# Shaping a minibinder against a plant Rif1-domain protein

Our starting design is a 65-residue minibinder with two helices, the second lying along a largely hydrophobic surface of the target. That target is a telomere-associated protein Rif1 N-terminal domain-containing protein from rosids, possibly just one domain of it. Every structure and outcome here is computed, and none has experimental support.

Target sequence: MKTLITSNTKLNKSLGYSSLLNYQEQCSNSPPSLHALAESSCSFLHLIIADVSDDDEEIAAQALKCLGFMIYHPSIVATIPGENAKMVLESLAKHIIATKMKSICNLGVWCISVQQIEASVLAAHSNSLLQAVVHALDNPIGSLSTTFEAMQVSSF

Starting design: NIEEMIKEIREELKELIEEIVKIASKVDPDDESEAFKEFLEQLRILFMLEELLYLLEEELEEEEN

This is the structural model for those sequences.
Amino acid sequence: MKTLITSNTKLNKSLGYSSLLNYQEQCSNSPPSLHALAESSCSFLHLIIADVSDDDEEIAAQALKCLGFMIYHPSIVATIPGENAKMVLESLAKHIIATKMKSICNLGVWCISVQQIEASVLAAHSNSLLQAVVHALDNPIGSLSTTFEAMQVSSF
Amino acid sequence: NIEEMIKEIREELKELIEEIVKIASKVDPDDESEAFKEFLEQLRILFMLEELLYLLEEELEEEEN
């Protein structure tokens, strides 16, 4: 997974992210598997953050789906150092505003809605997160249900 | 019927979006306040309603076919 995600080719990156998404989905129903995944998650985090800004909609969407999973589960998010959690929040706020792709904007907001990051870290970024969400909600656009179908992430 | 349910949820979504924007204007970014926690909770409700809307729209499509 990690080797494919570091690839410069779209095909290899997409295969890497598809494998990671499938593994995350398998782990979601098993607390021991979530803990094992949590121990390796930090090694993927920088790669995922970099790919959120990818020009290819599929790659950016896959990166955001993986990111949302990592910050949703308390056992995984607890393994993320505070410095890396800050990087996640900064990236989300920045790319929600900067992206021209509505699906990426909505997936970014979804990440903010599901995150379980520590309150002290959130407080330092609350203003930028608020502005990003307001920007996304003011954006004139296609159905959120279409974006939600592309997400295929909610079993919550 | 399903079409009326979809219409009602779309109206609720519109009202919820307006409320989220109002809450956002009142949150003090330098304070871990209940207002910011309320904002996040309303945002979660928004995505729950969008999921429900998606499922109802799929159900309506199946009935028409």
């Amino acid at each position: 997974m990690k080797t494919l995600i570091t690839s410069n080719t779209k095909l290899n990156k997409s295969l890497g992210y598809s494998s990671l998404l499938n593994y995350q989905e398998q782990c979601s129903n098993s607390p021991p598997s979530l803990h094992a995944l949590a121990e390796s998650s930090c090694s993927f985090l920088h790669l995922i953050i970099a790919d959120v800004s990818d020009d290819d909609e599929e790659i950016a969407a896959q990166a955001l789906k993986c990111l949302g999973f990592m910050i949703y589960h308390p056992s995984i998010v607890a393994t993320i150092p505070g410095e890396n959690a800050k990087m996640v929040l900064e990236s989300l706020a920045k790319h929600i505003i900067a992206t021209k792709m509505k699906s990426i904007c909505n997936l970014g907001v979804w990440c903010i809605s599901v995150q379980q990051i520590e309150a002290s870290v959130l407080a330092a970024h609350s203003n930028s997160l608020l502005q990003a969400v307001v920007h996304a909600l003011d954006n004139p656009i296609g159905s959120l249900s279409t974006t939600f179908e592309a997400m295929q992430v909610s079993s919550f | 019927n399903i079409e009326e349910m979809i219409k009602e949820i779309r109206e609720e979504l519109k009202e919820l979006i307006e409320e989220i924007v109002k809450i956002a204007s009142k949150v003090d970014p330098d304070d871990e306040s209940e207002a910011f926690k309320e904002f996040l909770e309303q945002l979660r409700i928004l995505f729950m309603l969008e999921e429900l809307l998606y499922l109802l729209e799929e159900e309506l499509e199946e009935e028409e076919n």

On the binder's second helix, F36 and F39 cover target L130, L43 sits against target V109 and V133, and F47 meets target W110. Binder R44 hydrogen-bonds to the backbone of target S113, while I17 and I20 on the first helix rest on target L137.

Each trial mutates the reference, our best design so far. Below, residues numbered up to 65 are the binder's, and higher numbers are the target's.

## Trial 1: V to A at position 27, L to P at 43, L to G at 46

With these mutations, is binding tightened or loosened?

Result: Loosened, by the model's account. In the reference, V27 rests on target L130, L43 lies against V109, S113 and V133, and L46 grazes L137. The variant cannot be placed reliably. Proline and glycine both tend to destabilize helices, so the second helix may suffer.

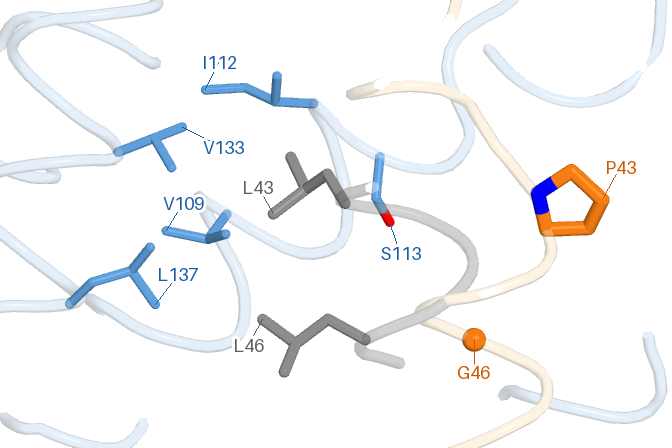
L to P at 43 and L to G at 46, overlaid on the reference pose near V109, S113, V133 and L137, with old side chains gray, new ones orange and target residues blue. Dashes in these pictures mark polar contacts in a single prediction; the text counts only contacts that most of the models share.

## Trial 2: A to V at position 24, V to L at 27, F to H at 36

What is your verdict: a help, a hindrance, or neither?

Result: A predicted hindrance. Originally, A24 skims target L130 and V134, V27 touches L130, and F36 covers L122, S126 and L130. No dependable pose remains. Polar histidine may suit those leucines poorly, although the two enlarged side chains could also contribute.

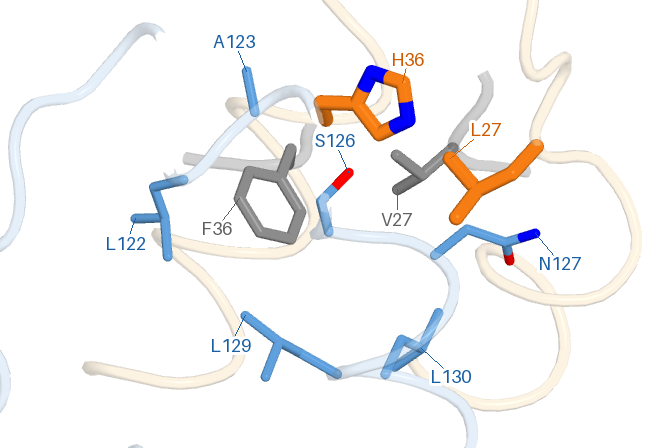
F to H at 36 and V to L at 27, with target L122, S126, L129 and L130.

## Trial 3: L to I at position 13

True or false: this mutation would favor binding.

Result: True, as modelled, and it enters the reference. Neither side chain at this first-helix position holds a steady target contact. Elsewhere, binder E58 no longer sits close to the like-charged target E149. That may relieve repulsion, but the local contacts do not explain the gain.

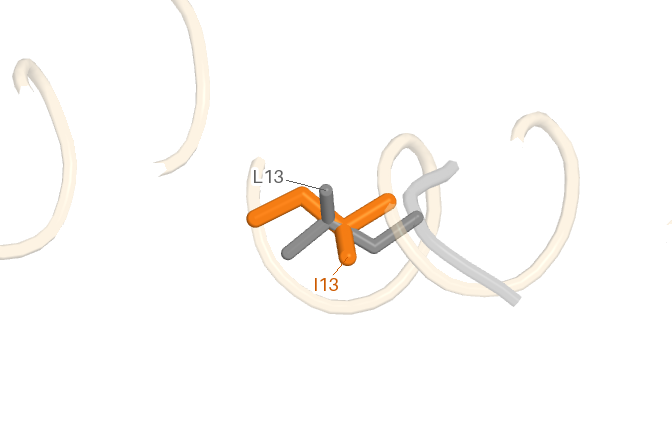
L to I at 13, with no target residue near enough to draw.

## Trial 4: Y to Q at position 54

Would you expect this mutation to help the binder engage?

Result: No, predicted engagement seems unaffected, so we keep tyrosine. Late in the second helix, Y54 leans on target E149, whereas glutamine leans on F148. The aromatic ring appears dispensable here.

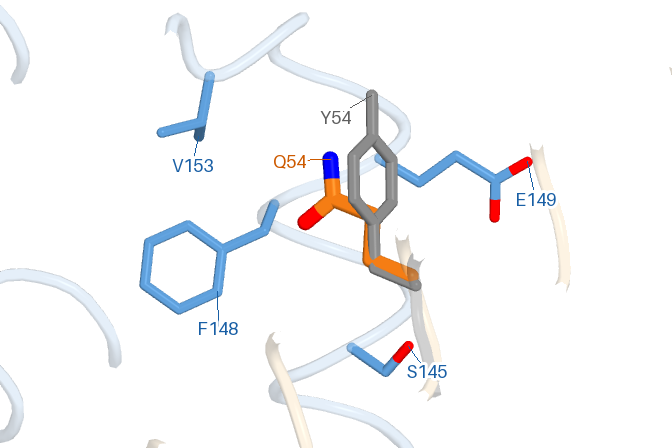
Y to Q at 54, with target F148 and E149.

## Trial 5: F to M at position 36

Does methionine here tighten binding or loosen it?

Result: It loosens it, the model suggests. F36 nestles among target L122, S126, L129 and L130, while the methionine variant has no trustworthy placement. Both residues are hydrophobic, so shape probably matters too; a flexible, unbranched chain may fit this patch less well.

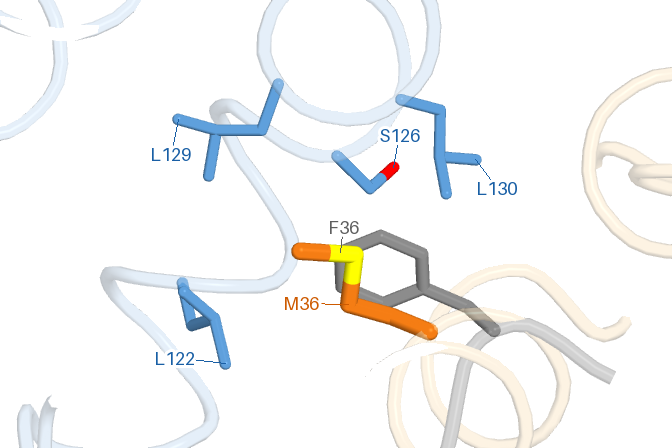
F to M at 36, with target L122, S126, L129 and L130.

## Trial 6: I to L at position 17, R to M at 44, F to L at 47

Are these a help, a hindrance, or neither?

Result: A large hindrance to predicted binding. In the reference, I17 contacts target L137 and I141, R44 bonds to the S113 backbone, and F47 spans V109, W110, S113 and F148. The variant's pose is uncertain. Methionine cannot supply arginine's hydrogen bond and leucine offers less surface than phenylalanine, but we cannot separate the effects.

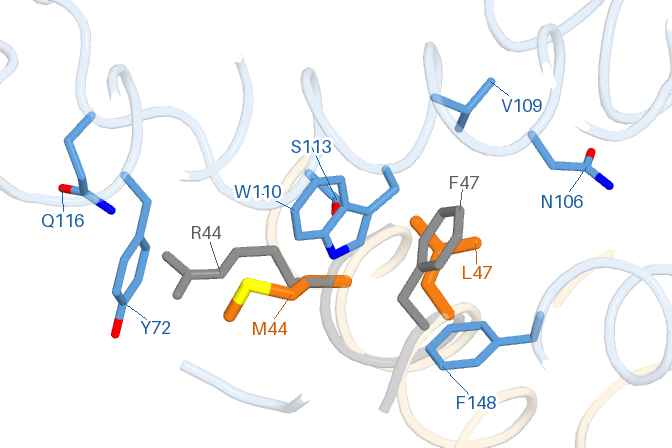
F to L at 47 and R to M at 44, overlaid on the reference pose near target V109, W110, S113 and F148.

## Trial 7: A to N at position 24, E to D at 51, L to V at 53

True or false: this combination would favor binding.

Result: False; it is predicted to disfavor binding. A24 lies lightly against target L130 and V134, L53 brushes S145, and E51 touches F148 and bonds to the S155 backbone. After mutation, no convincing pose emerges. Aspartate has less reach, and all three replacements favor helices less, so either factor could matter.

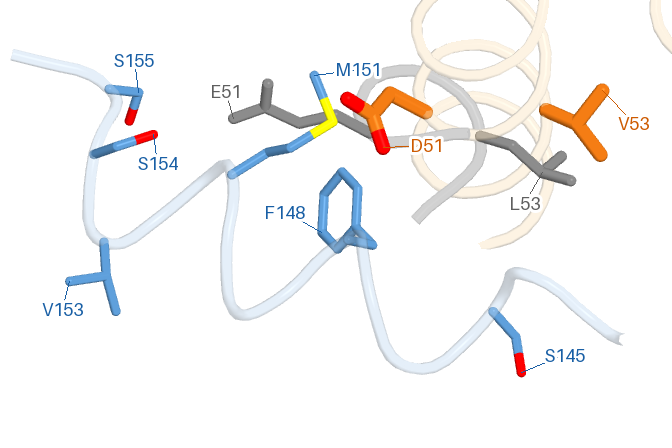
E to D at 51 and L to V at 53, with target S145, F148 and S155.

## Trial 8: I to E at position 17, F to L at 36, F to V at 39

Should these mutations help the binder engage?

Result: Yes, predicted engagement improves greatly, and all three join the reference. L36 keeps phenylalanine's partners, target L122, S126, L129 and L130, and V39 retains L130 and V133. E17 only grazes L137 and L144, where isoleucine pressed on L137 and I141.

Binder L40 now reaches target I112, and E32 reaches N127. Perhaps smaller side chains let the helix settle more snugly, though no single mutation can claim the gain.

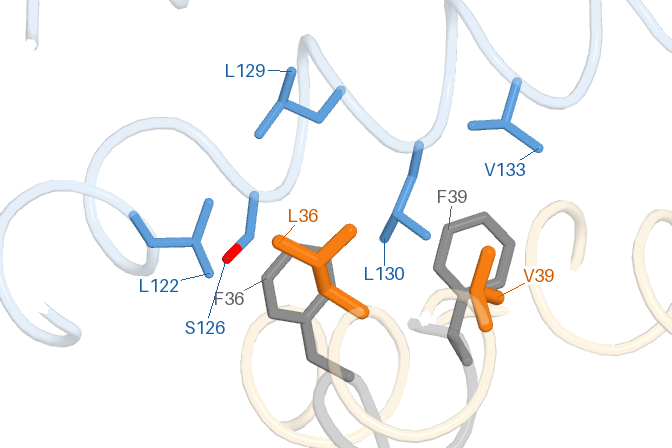
F to L at 36 and F to V at 39, with target L122, L129, L130 and V133.

## Trial 9: E to K at position 50

With this charge reversal, is binding tightened or loosened?

Result: Seemingly neither, in the model, so glutamate stays. E50 rests on target L144, while lysine hydrogen-bonds to N106. Binder L46 and F47 also lose touch with L144, which may offset the new bond.

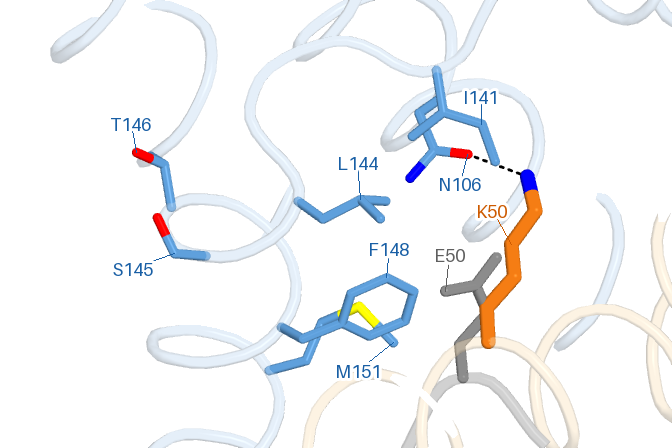
E to K at 50, with target N106 and L144.

## Trial 10: V to I at position 39, E to L at 51, L to Y at 52

How would you judge these: help, hindrance, or neither?

Result: A hindrance, as computed. Although larger than valine, I39 makes only glancing contact with target L130 and V133. L51 gains F148 where glutamate had no steady partner, and position 52 has none before or after. Added hydrophobic bulk apparently does not guarantee a closer fit.

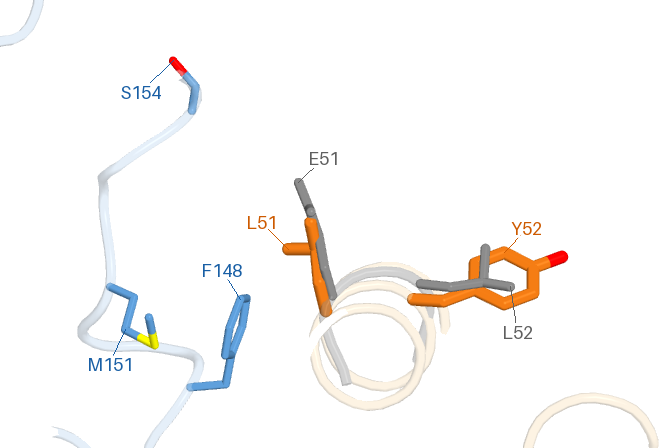
E to L at 51 and L to Y at 52, with target F148, M151 and S154.

## Trial 11: F to Y at position 47, E to L at 50, L to F at 53

True or false: these changes would favor binding.

Result: False; predicted binding falls sharply. F47 lies against target V109, W110, S113 and L144, E50 also meets L144, and L53 has no lasting contact. The variant lacks a reliable pose. Tyrosine's hydroxyl may be awkward in this largely nonpolar site, but the other mutations cloud the issue.

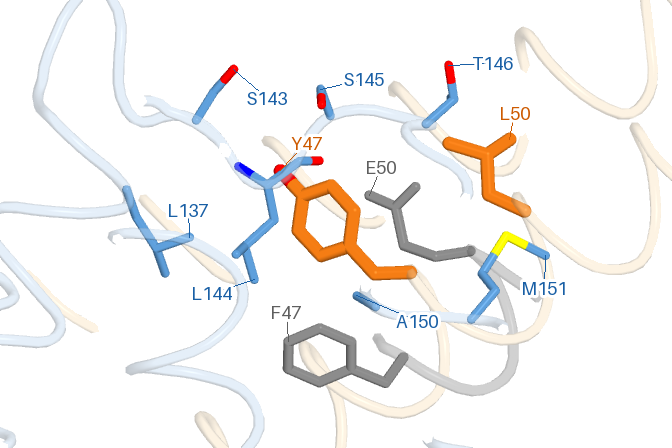
F to Y at 47 and E to L at 50, overlaid on the reference pose near target L137, L144 and M151.

## Trial 12: S to L at position 25, R to L at 44, F to I at 47

Do you expect these to help engagement?

Result: No, they are expected to hinder it. In the binder's loop, L25 meets target V134 more fully than serine does. However, L44 touches S113 without arginine's hydrogen bond, and I47 keeps W110 but gives up V109, S113 and L144. These central losses plausibly outweigh the loop's gain.

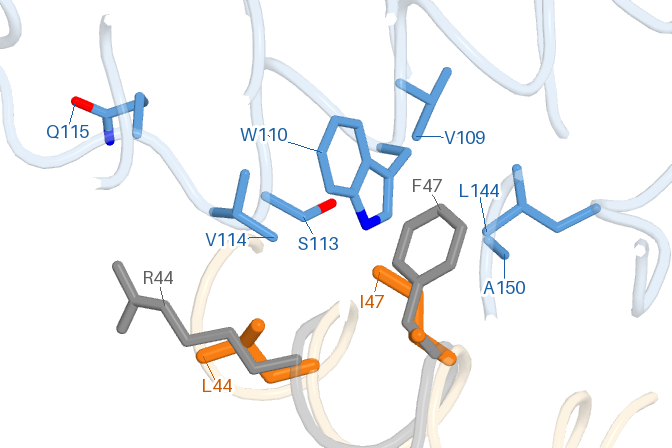
F to I at 47 and R to L at 44, with target V109, W110, S113 and L144.

## Trial 13: K to G at position 26, D to Q at 30, E to A at 50

Is binding now tightened or loosened?

Result: Tightened, by the look of the prediction, and we carry all three forward. A50 sits against target F148, whereas glutamate touched L144. Positions 26 and 30 have no steady partner either way, and binder V27 leaves L130. Alanine may suit its nonpolar neighbor, or glycine may ease the loop's turn; the contacts cannot settle it.

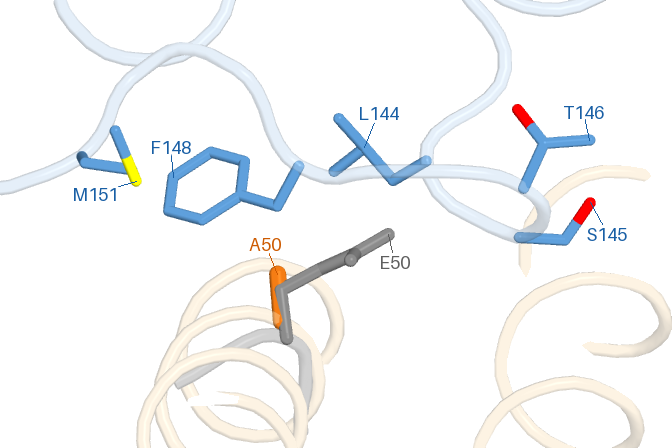
E to A at 50, with target L144 and F148.

## Trial 14: A to E at position 24, L to I at 36, E to G at 57

Your verdict on this set: help, hindrance, or neither?

Result: A major predicted hindrance. A24 skims target L130 and V134, L36 fills the patch around L122 and L129, and E57 has no steady partner. The variant cannot be positioned with confidence. A charge beside hydrophobic residues, branching nearer the backbone and a helical glycine are all possible causes.

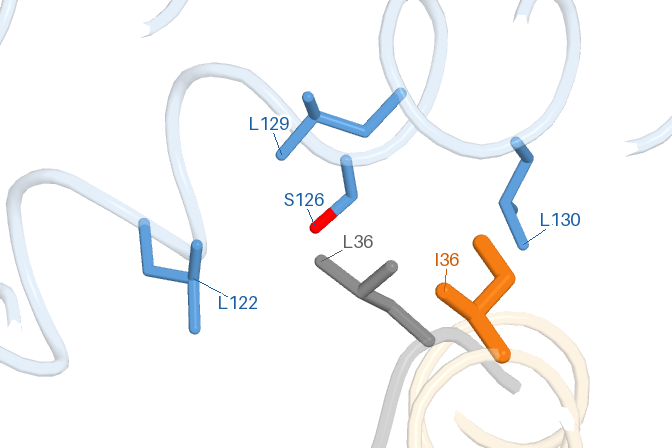
L to I at 36, overlaid on the reference pose near target L122, S126, L129 and L130.

## Trial 15: S to L at position 33, L to Y at 40, F to R at 47

True or false: this trio would favor binding.

Result: False; modelled binding is far weaker. S33 brushes target A123 and S126, L40 contacts I112, and F47 bridges V109, W110, S113, L144 and F148. No credible pose survives. Arginine may bury a charge among hydrophobic residues, and the larger side chains at 33 and 40 may crowd the interface.

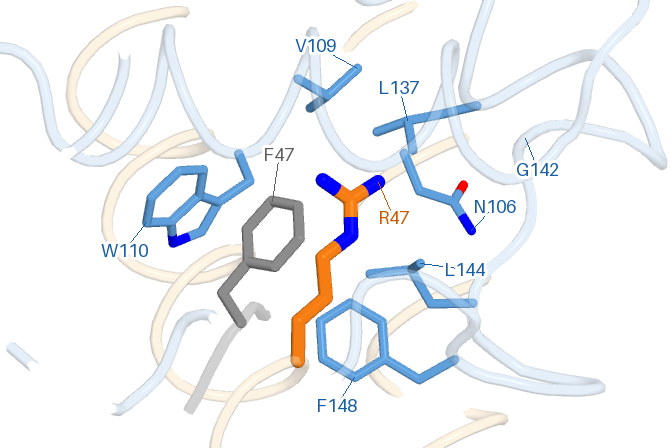
F to R at 47, overlaid on the reference pose near target V109, W110, L144 and F148.

## Trial 16: S to N at position 25, A to Q at 35, F to Y at 47

Would these help the binder engage the target?

Result: No, they are predicted to hinder it greatly. Positions 25 and 35 still just graze target V134 and L130, respectively. Y47 bonds to the backbones of N106 and W110 and gains M151, but abandons L144 and F148.

Binder S33 gains A123, yet V39 loses V133, and E32 loses both L130 and its bond to N127. Satisfying the hydroxyl may shift the helix at the expense of packing elsewhere.

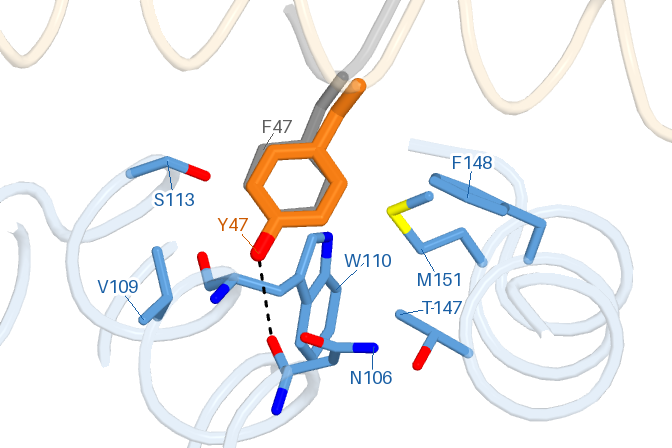
F to Y at 47, with target N106, V109, W110, F148 and M151.

## The final design and what the target wants

The best design comes from trial 13 and also carries the mutations of trials 3 and 8. Its predicted binding is far better than the start's, with a confidently modelled interface.

Final design: NIEEMIKEIREEIKELEEEIVKIASGVDPQDESEALKEVLEQLRILFMLAELLYLLEEELEEEEN

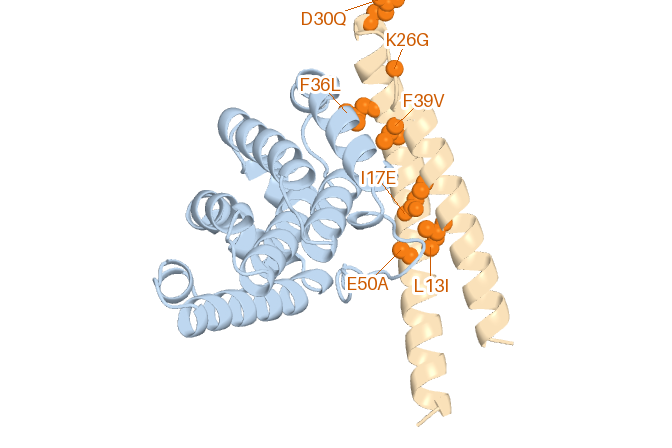
The final complex, with the target pale blue, the binder pale orange and side chains differing from the start as orange spheres.

The predictions favor a hydrophobic stripe along the binder's second helix: leucine at 36 against target L122, L129 and L130, compact valine at 39 against L130 and V133, and leucines at 40, 43 and 46 against I112, V109 and L144, respectively. They favor phenylalanine at 47, between target W110 and F148, with alanine nearby at 50. Every variant replacing F47 fares worse, although none changes it alone.

On the first helix, I13 meets target L144, while I20 and V21 cover L137. Polar side chains add hydrogen bonds in the final model: R10 to the T146 backbone, E17 to S143 and the L144 backbone, E32 to N127, R44 to the S113 backbone and E51 to S154. Position 54 appears more forgiving.

The predictions argue against methionine at 36 and, less directly, against losing arginine at 44, enlarging A24 or putting proline or glycine within the second helix. Above all, they favor well-fitted hydrophobic packing over extra bulk or a new hydrogen bond that costs existing contacts.